Q: What is the target, and where does the antibody sit?

A: It is urease subunit beta from Blochmanniella pennsylvanica. The site is a patch of strands and neighboring loops. Every structure and binding effect here is computed, not measured.

Q: The target sequence is: MIPGEFYISHGNIELNVGRQQVLVTIINTGDRPIQIGSHFHFYEVNSALKFNRVITRGFRLNIPSGTAIRFEPGQFRTVELVKYAGACKIYGFCKAIMGKLD

The starting antibody Fv is: VH: EVQLVESGAEVKKPGSSVKVSCKASGDINDPYAFSWVRQAPGQGLEWMGGIINFFDKANYAQKFQGRVTITADESTSTAYMELSSLRSEDTAVYYCARAAPPPVGSGKFMVVMDVWGQGTTVTVSS VL: QSALTQPASVSGSLGQSVTISCTGSSSDTGGYNYVSWYQQHPGKAPNLMIYDTKRSSGVSNRFSGSKSGNTASLTISGLQAEDEADYYCSSSAGSITLVFGGGTKLTVL

Structure prediction before any mutation:
């Protein structure tokens, strides 16, 4: 049994076992909706979304593959992110991965 | 842990203004809002308005529009609420609170006041 | 236009359960689907107890929140003397715009 394992997503299997998760509070300061897909690198999302951006390097939304979250204008909400698979185990290599994603 | 400390009690004459400060301390790297809530003696809680630290525009309750000004100084993590044209019915305790979305996984919007200042008593008397 | 309606007072005996209701004027607005609950003892700042149906950190499991239609409910089981306080429901009416119910005074008999 792998500690911390709670669920397996249907379709594209994404295991959260051993992955670092972070909660991020976001405000959409823009005047238009912003939609962020499940696989998008959160550090690079639209700059009208304001949040503690630096901690999101190598993270994506912890939502089912192929889904998205829509941030309405003025929306203030907290979302859960998950690190890309294997990133925590290869912290030295996370610099290279984040550089490519950056 | 976030803490909020408000300025001290005030005694004011009718027609004057009062400015209450609210300083946040602790880990405040995420966006947060300063929210102002007042409570007259023996009465309920009344939301007055608020301001998000990264956003330069305050939101006000309709009842207070035109009399209240809420500002924030990001560099000192301090918000200010100024209430003008004071009347005796403005005698109340004025709370600041941190308003933030809780860690819920829903697609719905929710904001709560999870940290409160100690309250500032403002007394308006001739 | 939105309003939150609470009973002015409720009472219960030690060890019993009590439920406080909070009814919105419309459940179809984005700001009224989720209700939070605050406890306030005399002379103290309010304290967040429940957001939606979840307990805030450090809140006893004697406190629970539920919702059905336009009504949210706060249930306090195993009433203790310390539970005697004012209770307020609140909801968001915009980005950071909030409304409060009128408050409910709980008396423990």
């Amino acid at each position: 049994m792998i500690p911390g394992e709670f669920y397996i997503s249907h379709g594209n299997i994404e295991l959260n076992v051993g992955r670092q998760q972070v909660l991020v509070t976001i405000i959409n300061t823009g005047d238009r909706p912003i939609q962020i897909g499940s696989h998008f690198h959160f550090y690079e999302v639209n700059s009208a979304l304001k949040f503690n951006r630096v901690i999101t390097r190598g993270f994506r939304l912890n939502i089912p593959s192929g889904t998205a979250i829509r941030f309405e204008p003025g929306q203030f909400r907290t979302v859960e992110l998950v690190k890309y698979a294997g990133a925590c185990k290869i912290y030295g290599f996370c610099k290279a991965i984040m550089g490519k994603l950056d | 842990e976030v803490q909020l400390v408000e300025s001290g009690a005030e005694v004011k004459k009718p027609g004057s203004s009062v400015k209450v400060s609210c300083k946040a301390s602790g880990d405040i790297n995420d966006p947060y809002a300063f929210s102002w809530v007042r409570q007259a003696p023996g009465q309920g809680l009344e939301w007055m308005g608020g301001i998000i630290n990264f956003f330069d525009k305050a939101n006000y309750a309709q009842k207070f529009q035109g009399r209240v000004t809420i500002t924030a100084d990001e560099s000192t993590s301090t918000a200010y609420m100024e209430l003008s044209s004071l009347r005796s019915e403005d005698t109340a305790v004025y709370y600041c609170a941190r308003a933030a979305p809780p860690p819920v996984g829903s697609g719905k919007f929710m904001v709560v006041m999870d940290v409160w200042g100690q309250g500032t008593t403002v007394t308006v008397s001739s | 236009q939105s309003a939150l309606t609470q009973p002015a007072s409720v009472s219960g005996s030690l060890g019993q359960s009590v439920t406080i209701s909070c009814t919105g004027s419309s459940s179809d607005t984005g700001g009224y689907n989720y209700v939070s609950w605050y406890q306030q003892h005399p002379g103290k700042a309010p304290n967040l107890m429940i957001y939606d149906t979840k307990r805030s950190s450090g809140v006893s499991n004697r406190f629970s929140g539920s919702k059905s239609g336009n009504t949210a409910s706060l249930t306090i089981s195993g009433l203790q003397a310390e539970d005697e306080a004012d209770y307020y429901c609140s909801s968001s009416a915009g980005s950071i715009t909030l409304v409060f119910g009128g408050g409910t005074k709980l008396t423990v008999l």

How are residues named?

A: H: marks the heavy chain and L: the light chain, each numbered sequentially. Target residues have no prefix.

Q: Would F to L at position H:55, with F to N at position H:109, tighten or loosen the predicted grip? The old rings rest against T29 and Q75, respectively.

A: Tighten it, by prediction, so this design becomes the reference, the running best on which further swaps are made and judged. H:L55 only grazes I27 and T29, and H:N109 grazes Q75, but H:F54 now settles against I27 and T29. The smaller leucine may make room for its neighbor, and asparagine may suit the polar surroundings of Q75. Neither swap can be credited separately.

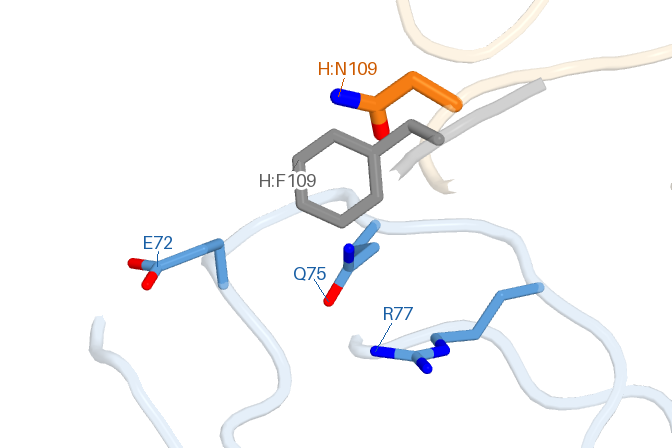
F to N at position H:109 beside E72, Q75 and R77, with the old side chain gray, the new one orange and target residues blue. Throughout, dashed lines are the polar contacts of just the one model drawn; the text goes by what most predictions agree on, which may be fewer bonds.

Q: H:D30 lies against T25. After D to E at position H:30, how well is the antibody expected to bind?

A: Probably about as well as before, so the reference stays. Glutamate keeps that contact and adds a hydrogen bond to the T25 backbone. The cost of ordering a longer side chain may cancel the gain.

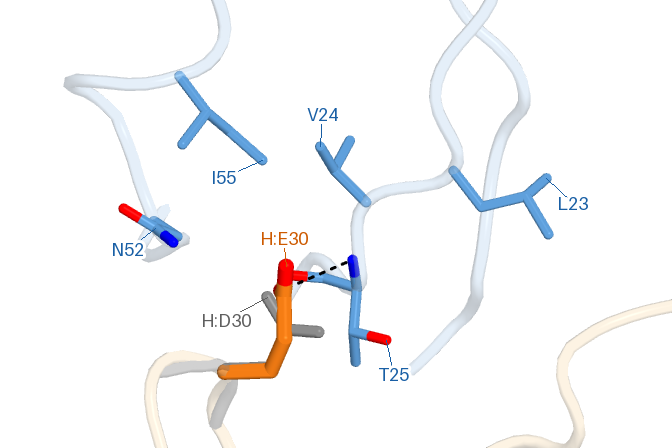
D to E at position H:30, with L23, T25 and N52.

Q: Should D to E at position H:30 go into affinity maturation together with S to N at position L:95? The aspartate touches T25, and the serine hydrogen-bonds to the G74 backbone.

A: Optional; predicted binding seems unaffected, and the pair is left out. The antibody shifts, leaving H:E30 without steady contact and L:N95 just brushing G74 and F76. New hydrogen bonds reach Q75, F76 and T78, perhaps offsetting contacts lost at I27, F51 and N52.

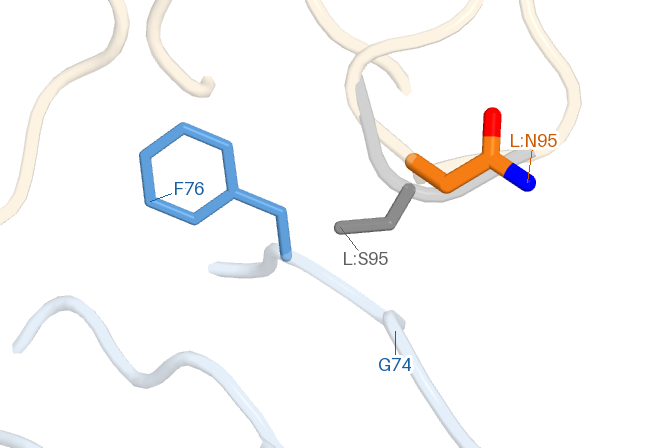
S to N at position L:95 near G74 and F76, with the old antibody laid onto the new pose.

Q: Would F to V at position H:54, with G to R at position L:31, tighten or loosen the modelled grip? The ring touches I27, T29 and K50; the glycine has no steady partner.

A: Neither, likely, and the reference stands. Valine retains only K50, and arginine finds no lasting contact. H:P31 loses F76 and H:I52 loses I27, while H:V104 gains E80, which may compensate.

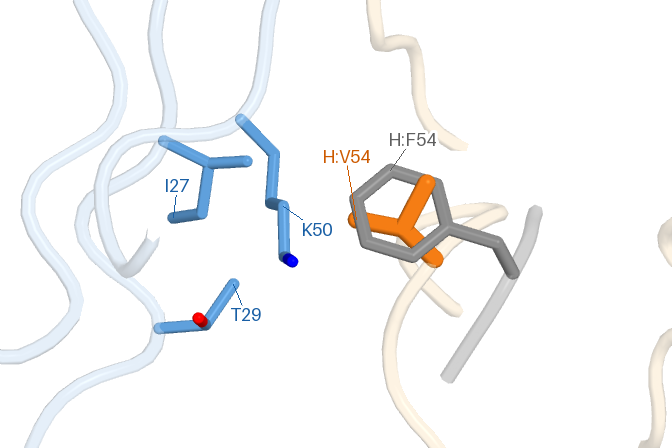
F to V at position H:54, with I27, T29 and K50.

Q: H:N29 rests against N52. After N to S at position H:29, how does predicted binding compare?

A: It is probably weaker than before, so asparagine stays. Serine only skims N52. Despite new contacts at G74 and Q75, H:D30 loses T25 and H:P31 loses I27 and F76. The longer asparagine may help seat this first heavy-chain loop.

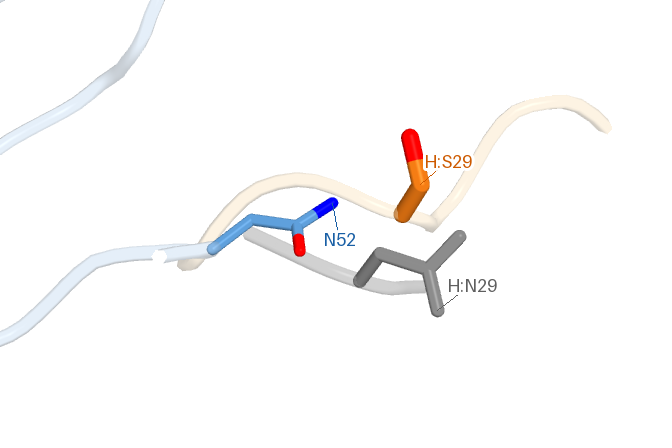
N to S at position H:29, beside N52.

Q: Should F to Q at position H:54 go forward? It replaces the ring lying across I27, T29 and K50.

A: Probably not; it seems to undermine predicted binding, though with some doubt. Glutamine makes no steady contact, and H:I52 loses I27, although H:L55 gains it. A polar amide may suit this partly hydrophobic patch less well than phenylalanine or valine.

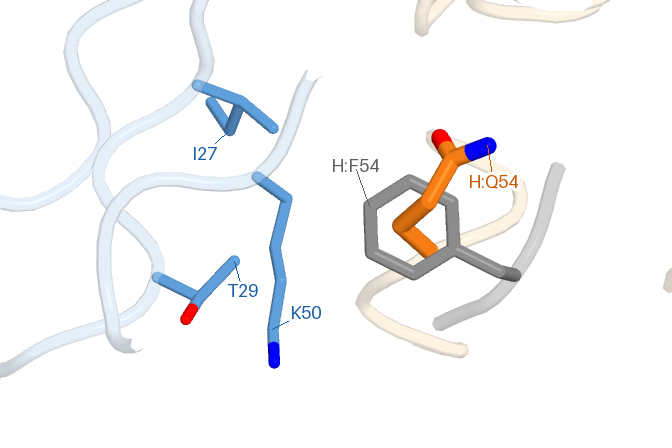
F to Q at position H:54, with I27, T29 and K50.

Q: Would combining N to S at position H:29 with G to R at position L:31 tighten or loosen the predicted grip? The asparagine meets N52, while the glycine has no regular contact.

A: Neither, likely, so neither is kept. Serine again skims N52, and arginine remains unengaged. H:D30 again loses T25, but H:L55 gains I27 and H:S106 gains V79. Those gains might compensate, though the contacts do not explain how arginine would offset the serine's cost.

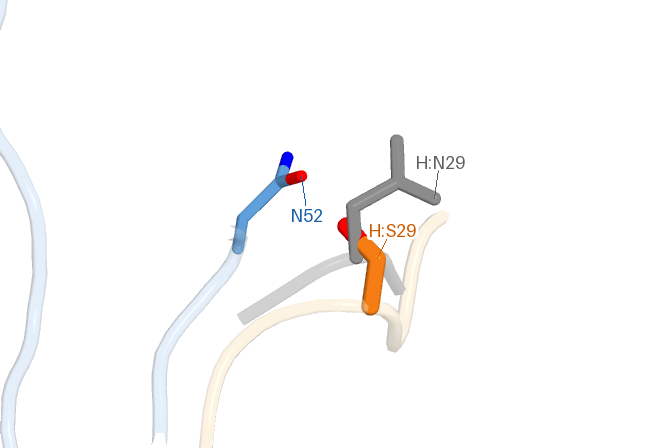
N to S at position H:29 in the paired design, beside N52.

Q: H:D30 touches T25, and H:K108 brushes Q75 and R77. After D to N at position H:30 and K to W at position H:108, how well is the antibody expected to bind?

A: Probably less well than before, and the reference stays. Tryptophan lies against Q75 and R77, but H:N30 only grazes T25 and N52. H:I52 loses I27, and H:F54 loses I27 and T29. Gains around the third heavy-chain loop may come at the second loop's expense, though either swap could be responsible.

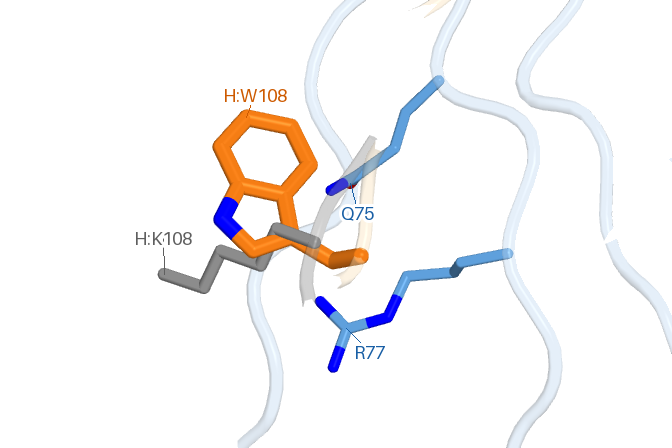
K to W at position H:108, with Q75 and R77.

Q: Should D to L at position H:30 and Y to L at position H:32 enter affinity maturation? The aspartate sits against T25, and the tyrosine lightly touches F76.

A: No; together they seem to undermine predicted binding. Neither leucine holds a contact, and the pose shifts. H:A33 reaches F76 and H:S106 reaches T78, but H:N29 loses N52 and H:P31 loses I27 and F51. The original residues may help position this loop in a way that leucines cannot.

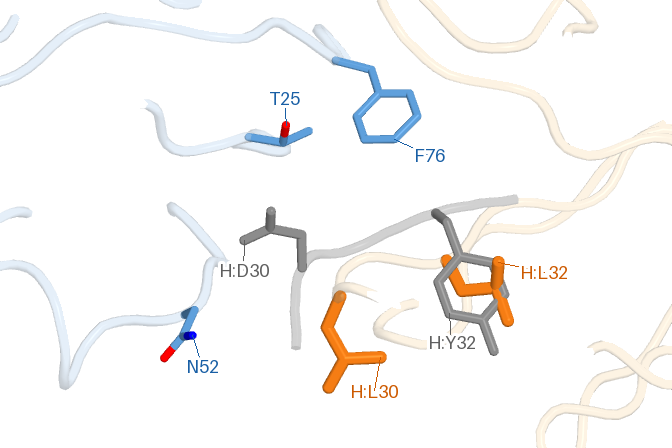
D to L at position H:30 and Y to L at position H:32, with T25, N52 and F76.

Q: Would A to V at position H:100, with P to H at position H:102, tighten or loosen the modelled grip? The alanine just reaches F76, and the proline just reaches T78.

A: Tighten it, the prediction says, and both join the reference. Valine still only brushes F76, and histidine has no steady partner. However, H:P101 gains a backbone hydrogen bond to T78, H:P103 settles against T78, and H:L55 meets I27, while H:P31 loses F76 and H:F54 loses T29. The pair plausibly reshapes the third heavy-chain loop to fit the target strand.

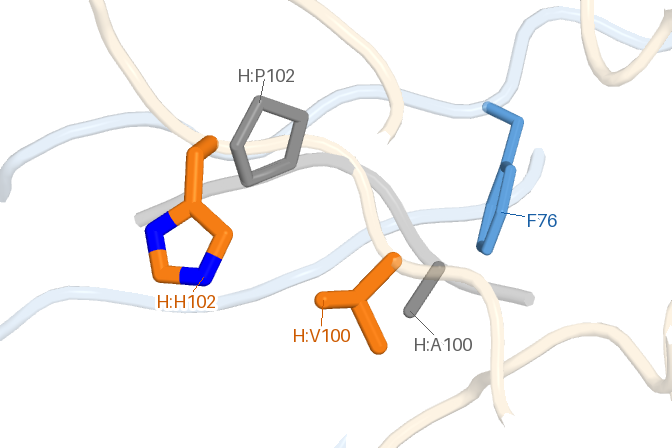
A to V at position H:100 and P to H at position H:102, with F76.

Q: H:P103 now rests on L23 and T78. After P to L at position H:103, how well is the antibody expected to bind?

A: Probably better than before, making this the new reference. Leucine touches L23, T78 and E80 only lightly, so contacts do not explain the gain. Removing proline's backbone constraint may let the loop relax.

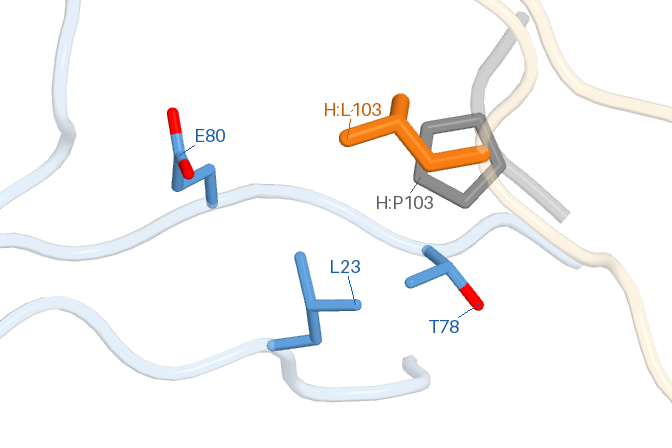
P to L at position H:103, with L23, T78 and E80.

Q: Should D to G at position H:56 and G to P at position H:105 go forward? Neither old residue steadily touches the target.

A: Optional; predicted binding seems unaffected, and the reference is unchanged. Neither replacement engages the target, which may explain the tolerance. Contacts appear elsewhere with G74, F76 and T78, without evident benefit.

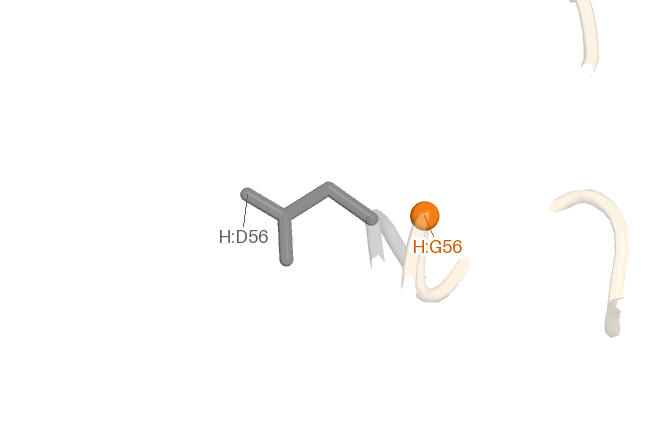
D to G at position H:56, with no target residue close enough to draw.

Q: Would N to S at position H:29, with A to L at position H:99, tighten or loosen the predicted grip? In this reference, the old residues graze N52 and F76, respectively.

A: Loosen it slightly, by prediction, so both are dropped. The light contacts persist, but H:P31 loses I26. Serine may again unsettle the first loop, though its effect cannot be separated from leucine's.

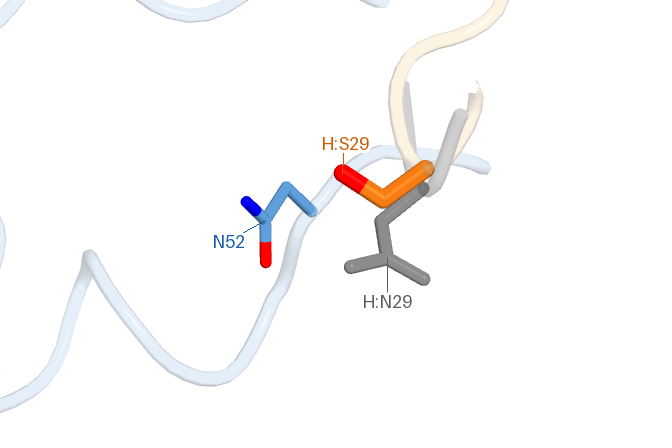
N to S at position H:29, near N52.

Q: H:V100 brushes F76. After V to H at position H:100, how well is the antibody expected to bind?

A: Probably about as well as before, so valine stays. Histidine lies against T25 and hydrogen-bonds to it, while H:A33 gains F76. Stripping water from the polar ring may cost what these contacts earn.

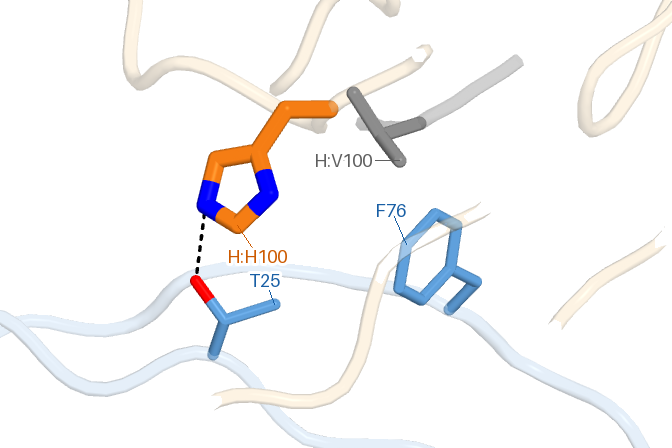
V to H at position H:100, with T25 and F76.

Q: Which design is best overall?

A: The one carrying F to L at position H:55, A to V at position H:100, P to H at position H:102, P to L at position H:103 and F to N at position H:109. It is predicted to bind far better than the start, with moderate confidence in the modelled interface.

Its sequence is: VH: EVQLVESGAEVKKPGSSVKVSCKASGDINDPYAFSWVRQAPGQGLEWMGGIINFLDKANYAQKFQGRVTITADESTSTAYMELSSLRSEDTAVYYCARAVPHLVGSGKNMVVMDVWGQGTTVTVSS VL: QSALTQPASVSGSLGQSVTISCTGSSSDTGGYNYVSWYQQHPGKAPNLMIYDTKRSSGVSNRFSGSKSGNTASLTISGLQAEDEADYYCSSSAGSITLVFGGGTKLTVL

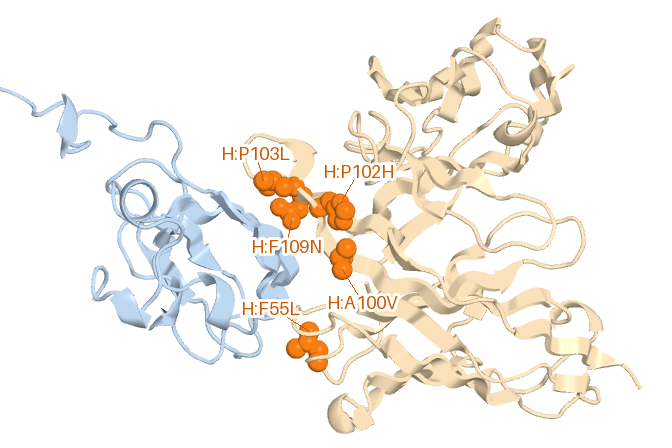
The final complex, with the target pale blue, the antibody pale orange and side chains that differ from the start as orange spheres.

Q: What does this target want from a binder?

A: The predictions favor hydrophobic cover around I27 and F76. H:P31 fits against T25, I26, I27 and F51. H:I52, H:F54 and H:L55 gather around I27, also reaching F76, K50 and T29, respectively, while L:I96 meets F76.

Along R77 and T78, they favor close fit and backbone hydrogen bonds. H:P101 touches T25, F76 and R77 and bonds to T78 through its own backbone, while the small, polar H:N109 bonds to the T78 backbone. Leucine is favored over proline at H:103, as is the pairing of H:V100 with H:H102, possibly for loop shape.

They also favor keeping asparagine at H:29, an acidic residue at H:30 and, less certainly, a nonpolar one at H:54. They argue against paired leucines at H:30 and H:32, and against H:N30 combined with H:W108. An added hydrogen bond or a larger side chain does not by itself ensure better predicted binding.